Engineer: What surface does this minibinder cover on its target, arylacetamide deacetylase-like 3 from Episquamata?

Target sequence: YRLSPEHPFPTQWEDCLTATVHFMKHAEEHGVDPSQIVIGGDSAGGNFATVITQELLRRPGLPKLRGQVLIYPGVQALDFNLPSYQQNAAIPILFQESVVFYGLKFLLRDSSLTNDILRGSHVPDEFRQKYEKWLSVDNIPEQFKRRGYQRRPLGPYKAEVHHQVPDLLTASFSSLLVEDELLRRFPETFIASCEYDVLRDDSLLYKKRLEDNGVKVRWFHATQGFHGIINLCYMNIVRFPDGVEILEKASEFIRDL

Starting binder: METKKFKFIVNDEDVADELAELILDVLEESKSIDYILKAEYDDDSNDTKIEFELPYEGDEEQEDEARSVLASILEDIIDTIIEEAEKNQ

Analyst: Mostly loops. The binder's first strand pairs with the target backbone at Ile237 and Arg239 and rests against Tyr196, Val238 and Phe240. Its second helix covers target Pro92, Ile93 and Phe226. All structures and outcomes here are computed, not measured.

Engineer: The first step changes binder Lys4 to Glu and Arg67 to His. Lys4 grazes target Glu195 and Tyr196, while Arg67 rests on Gln87. True or false: predicted affinity rises?

Analyst: False; it stays about level, so neither mutation is kept. Glu4 hydrogen-bonds to target Tyr196 and His67 to Arg147, but lost packing elsewhere may offset that.

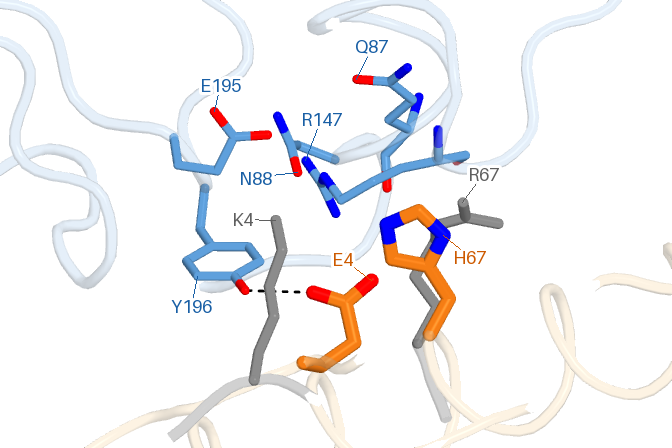
Binder Arg67 to His and Lys4 to Glu, with old side chains gray, new ones orange, and target residues including Arg147 and Tyr196 blue. Dashes in these pictures mark polar contacts in a single prediction; the discussion ignores those that don't recur across predictions.

Engineer: Binder Phe6 touches target Tyr196 and Gln224, and Ile81 touches Val238. Is a variant with Phe6 to Asn and Ile81 to Thr worse than the start?

Analyst: Yes, predicted binding is far worse, with no reliable placement. Both mutations shrink hydrophobic side chains and add polarity, so either could undermine packing.

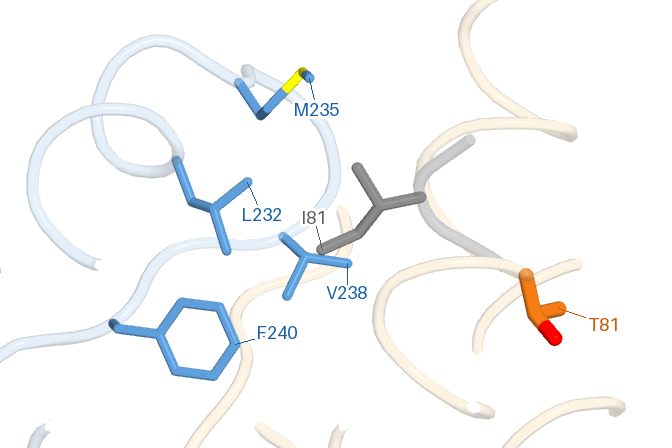
Binder Ile81 to Thr, overlaid on the earlier pose near target Val238 and Phe240.

Engineer: Is binding worse or better with binder Lys4 to Glu and Phe8 to Gln? Lys4 skims target Tyr196, and Phe8 lies against Phe240.

Analyst: Far worse in the prediction, which finds no convincing complex. Glu4 is tolerated in the first step, so I suspect the polar glutamine facing a hydrophobic patch.

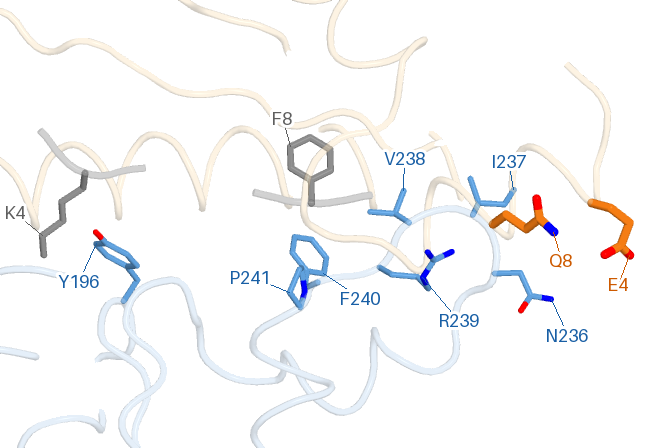
Binder Phe8 to Gln and Lys4 to Glu, overlaid on the earlier pose near target Phe240 and Tyr196.

Engineer: True or false: binder Phe8 to Tyr with Leu74 to Asp boosts affinity? Phe8 meets target Phe240, and Leu74, in the second helix, meets Pro92 and Phe226.

Analyst: False; predicted affinity drops sharply, and the pose is uncertain. Burying aspartate against nonpolar rings is probably costly, though tyrosine's hydroxyl may contribute.

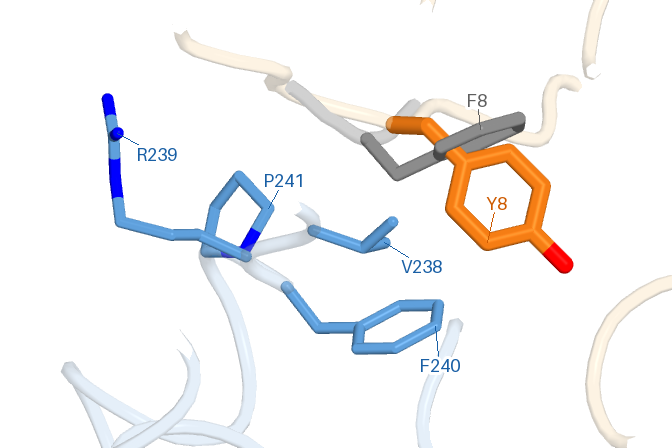
Binder Phe8 to Tyr, overlaid on the earlier pose near target Val238 and Phe240.

Engineer: Is the binder worse with Leu19 to Lys and Leu74 to Met? Leu19, in the first helix, only brushes target Val238, while Leu74 sits on Pro92 and Phe226.

Analyst: Yes, modelled binding is much worse, with no dependable pose. Lysine might disturb the binder's own core, but the mutations aren't separated.

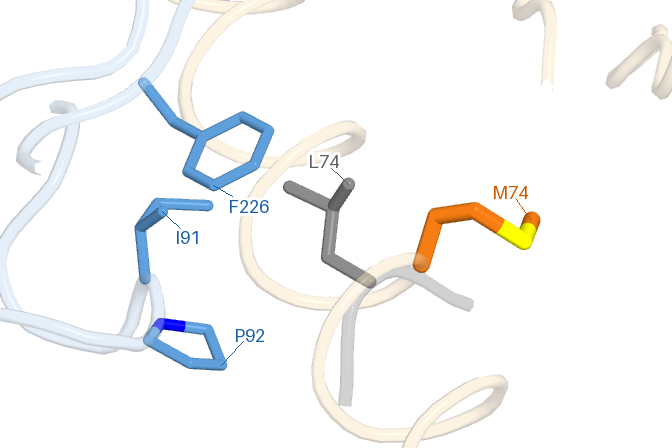
Binder Leu74 to Met, overlaid on the earlier pose near target Pro92 and Phe226.

Engineer: Is binding worse or better with binder Phe6 to Met alone, replacing the ring against target Tyr196 and Gln224?

Analyst: Better, by prediction, and this becomes the best design so far. Met6 keeps target Tyr196 and reaches Phe240, while binder Lys5 gains a backbone hydrogen bond to Tyr196. A flexible hydrophobic chain probably fits between those aromatics better than a rigid ring.

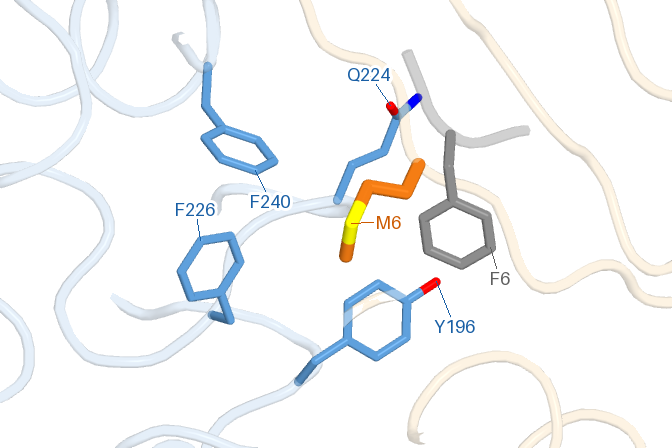
Binder Phe6 to Met among target Tyr196, Gln224, Phe226 and Phe240.

Engineer: Binder Val10 rests on target Val238, and Arg67 hydrogen-bonds to Gln87's backbone. True or false: adding Val10 to Asp and Arg67 to Val raises affinity?

Analyst: False; computed affinity falls steeply, leaving no trustworthy pose. A charge against nonpolar Val238 could be responsible, as could losing arginine's reach to Gln87.

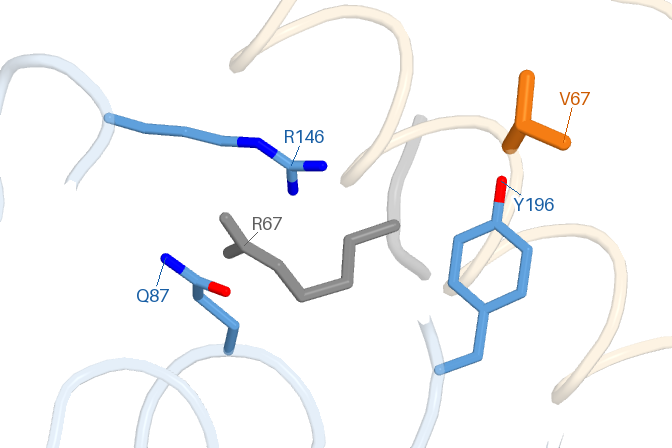
Binder Arg67 to Val, overlaid on the earlier pose near target Gln87, Arg146 and Tyr196.

Engineer: Is binder Lys4 to Leu with Phe8 to Lys worse than the best design so far? Lys4 grazes target Tyr196, and Phe8 now contacts Val238 and Phe240.

Analyst: Yes, far worse in predicted binding, with no settled placement. The likelier cause is Lys8's charge in that hydrophobic patch.

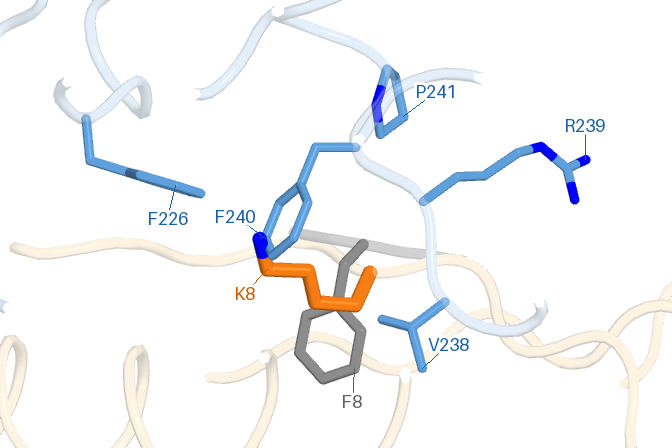
Binder Phe8 to Lys, overlaid on the earlier pose near target Val238 and Phe240.

Engineer: Binder Met6 bridges target Tyr196 and Phe240, while Ile9 pairs with Arg239's backbone and touches Pro241. Worse or better with Met6 to Gln and Ile9 to Gln?

Analyst: Much worse, as modelled, and the arrangement is unresolved. Glutamine is about methionine's size, which suggests polarity is the trouble, though either position could be responsible.

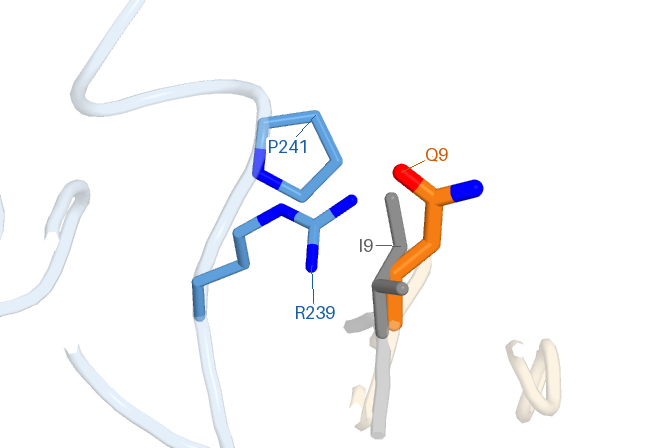
Binder Ile9 to Gln, overlaid on the earlier pose near target Arg239 and Pro241.

Engineer: True or false: binder Phe8 to Met with Arg67 to Lys boosts affinity? Phe8 covers target Val238 and Phe240, and Arg67 bonds to Gln87.

Analyst: False; expected affinity is about level, and neither is kept. Met8 retains both contacts, suggesting a ring isn't essential. Lys67 touches Gln87 without the hydrogen bond.

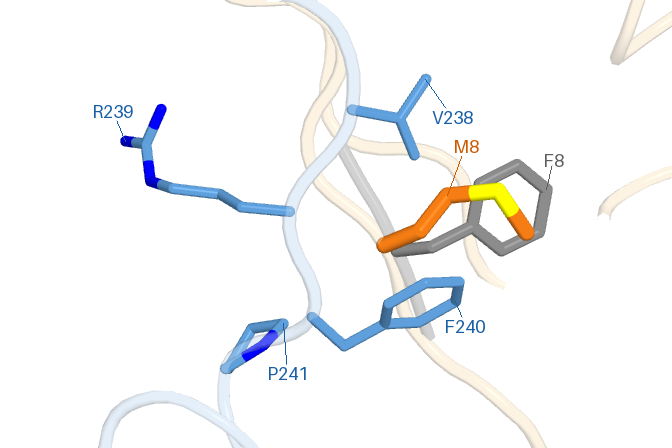
Binder Phe8 to Met beside target Val238 and Phe240.

Engineer: Is the binder worse when that Phe8 to Met mutation comes with Ala71 to Pro? Ala71 lightly touches target Ala90, Ile91 and Pro92.

Analyst: Yes, predicted binding is worse. Met8 again holds its contacts, and Pro71 rests on target Ala90. Proline lacks the backbone hydrogen that helices use for bonding, so it probably strains the second helix.

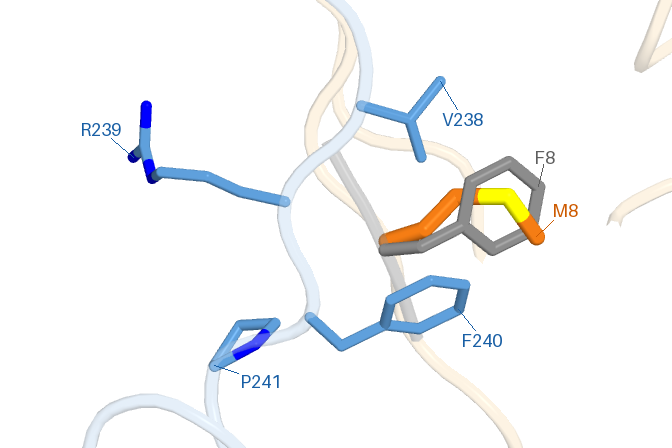
Binder Phe8 to Met with target Val238 through Pro241.

Engineer: Worse or better with binder Ile9 to Met and Tyr56 to Gln? Ile9 lies on target Arg239 and Pro241; Tyr56, in the third strand, has no lasting target contact.

Analyst: Neither; computed binding is about unchanged, so both are dropped. Met9 preserves the packing and the backbone bond, which may explain the tolerance.

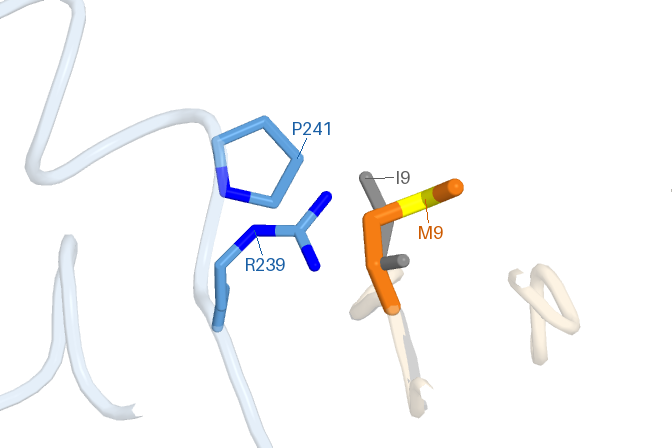
Binder Ile9 to Met beside target Arg239 and Pro241.

Engineer: True or false: binder Leu74 to Arg, at the contact with target Pro92 and Phe226, improves affinity?

Analyst: False; predicted affinity goes down. Arg74 keeps Phe226 but loses Pro92, and binder Met6 loses target Tyr196 and Phe240. The long, charged side chain seems to shift the interface, outweighing new polar contacts from binder Arg67.

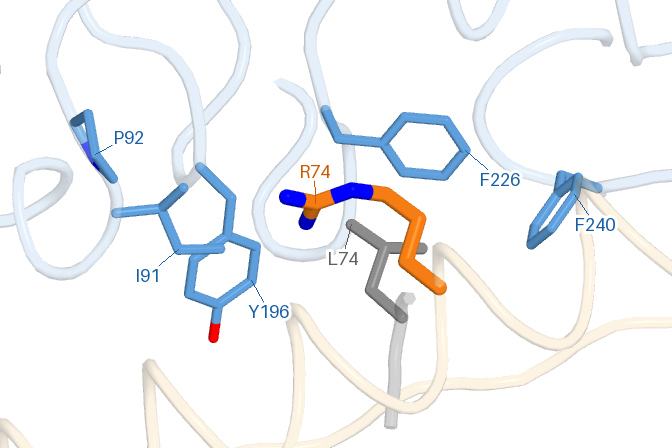
Binder Leu74 to Arg near target Pro92, Tyr196, Phe226 and Phe240.

Engineer: Is the binder worse with Ile9 to Val, trimming the side chain on target Arg239 and Pro241?

Analyst: No, it is predicted to be about equivalent, and Ile9 stays. Valine makes the same contacts, plausibly because it too is hydrophobic and suits a strand.

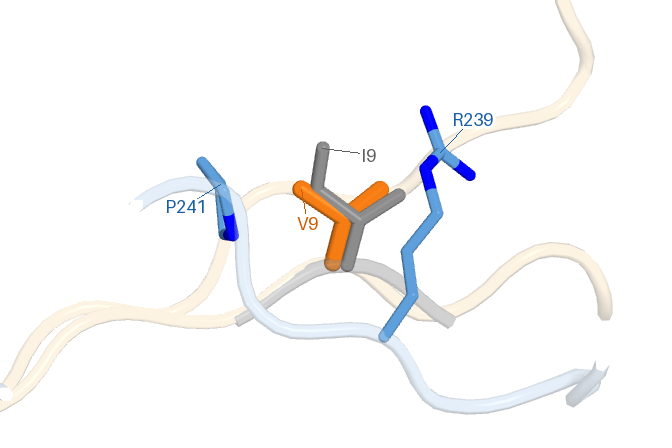
Binder Ile9 to Val beside target Arg239 and Pro241.

Engineer: Is binding worse or better with binder Phe8 to Trp and Ile9 to Thr? Phe8 sits against target Val238 and Phe240, and Ile9 against Arg239 and Pro241.

Analyst: Far worse by prediction, with no credible pose. Tryptophan may be too bulky for that patch, or threonine too polar for its contacts; this step can't distinguish them.

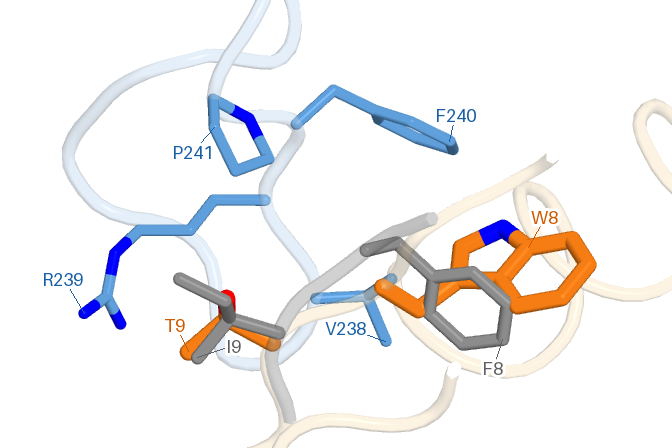
Binder Phe8 to Trp and Ile9 to Thr, overlaid on the earlier pose near target Val238 through Pro241.

Engineer: Binder Ile78, in the second helix, leans on target Ile93. True or false: Ile78 to Thr raises affinity?

Analyst: False; modelled affinity stays about level, so Ile78 remains. Thr78 hardly reaches Ile93, but binder Leu70 and Leu74 pick up target Ile91, perhaps compensating.

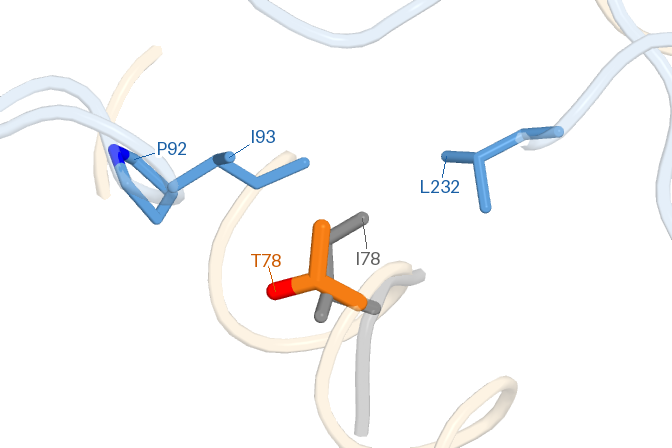
Binder Ile78 to Thr near target Pro92, Ile93 and Leu232.

Engineer: Is the binder worse with Lys4 to Ile and Asp47 to Glu? Lys4 just skims target Tyr196, and Asp47, in the third strand, forms a salt bridge with target Arg239.

Analyst: No, predicted binding is better, and both mutations are kept. Ile4 settles against Tyr196, while Glu47 maintains the salt bridge. Binder Asn11 and Arg67 gain hydrogen bonds to target Asn236 and Asn88 respectively, though binder Lys5 loses its bond to Tyr196. Isoleucine may suit the aromatic ring, and glutamate's extra length may ease the bridge, but neither can be credited alone.

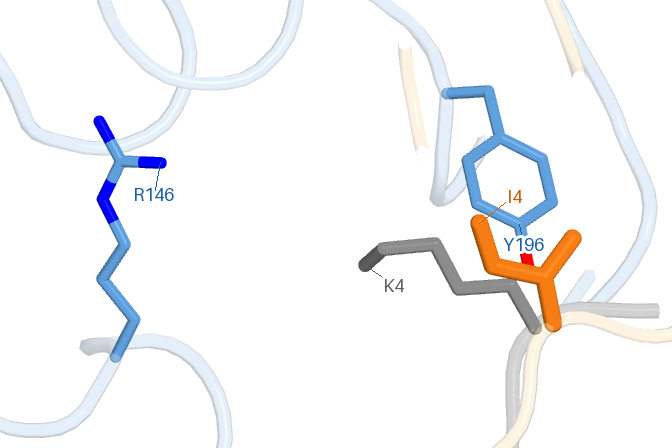
Binder Lys4 to Ile, shown with target Tyr196 and Arg146.

Engineer: Which design is best overall?

Analyst: The one with Lys4 to Ile, Phe6 to Met and Asp47 to Glu. It is predicted to bind far better than the start, with a confidently modelled interface.

Final binder: METIKMKFIVNDEDVADELAELILDVLEESKSIDYILKAEYDDDSNETKIEFELPYEGDEEQEDEARSVLASILEDIIDTIIEEAEKNQ

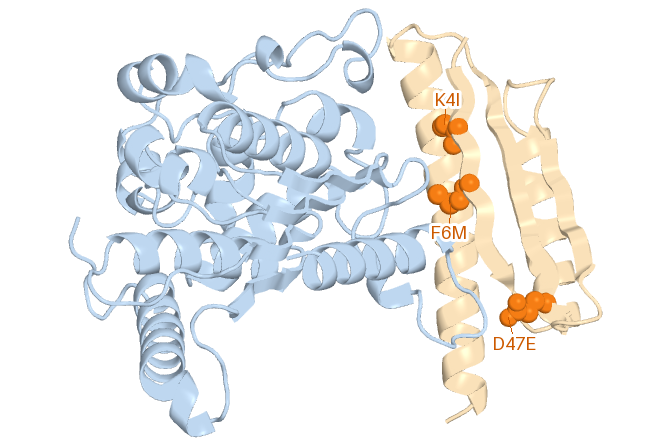
The whole final complex, with the target pale blue, the binder pale orange, and its changed side chains Ile4, Met6 and Glu47 as orange spheres.

Engineer: What does this target want from a binder?

Analyst: The predictions favor a strand that pairs with the target backbone at Ile237 and Arg239 and carries hydrophobic side chains. That means methionine at binder position 6 between target Tyr196 and Phe240, phenylalanine or methionine at 8 against Val238 and Phe240, isoleucine, valine or methionine at 9, and probably valine at 10. Isoleucine at 4 together with glutamate at 47, opposite target Arg239, helps further.

On the binder's second helix, they favor leucine at 74 against target Pro92 and Phe226. Position 67 accepts arginine, lysine or histidine in the combinations tried, and 78 tolerates threonine. They argue against charge at 74 and, from paired mutations only, against polar or charged side chains at 6, 8 and 10, a bulkier ring at 8, and proline within that helix.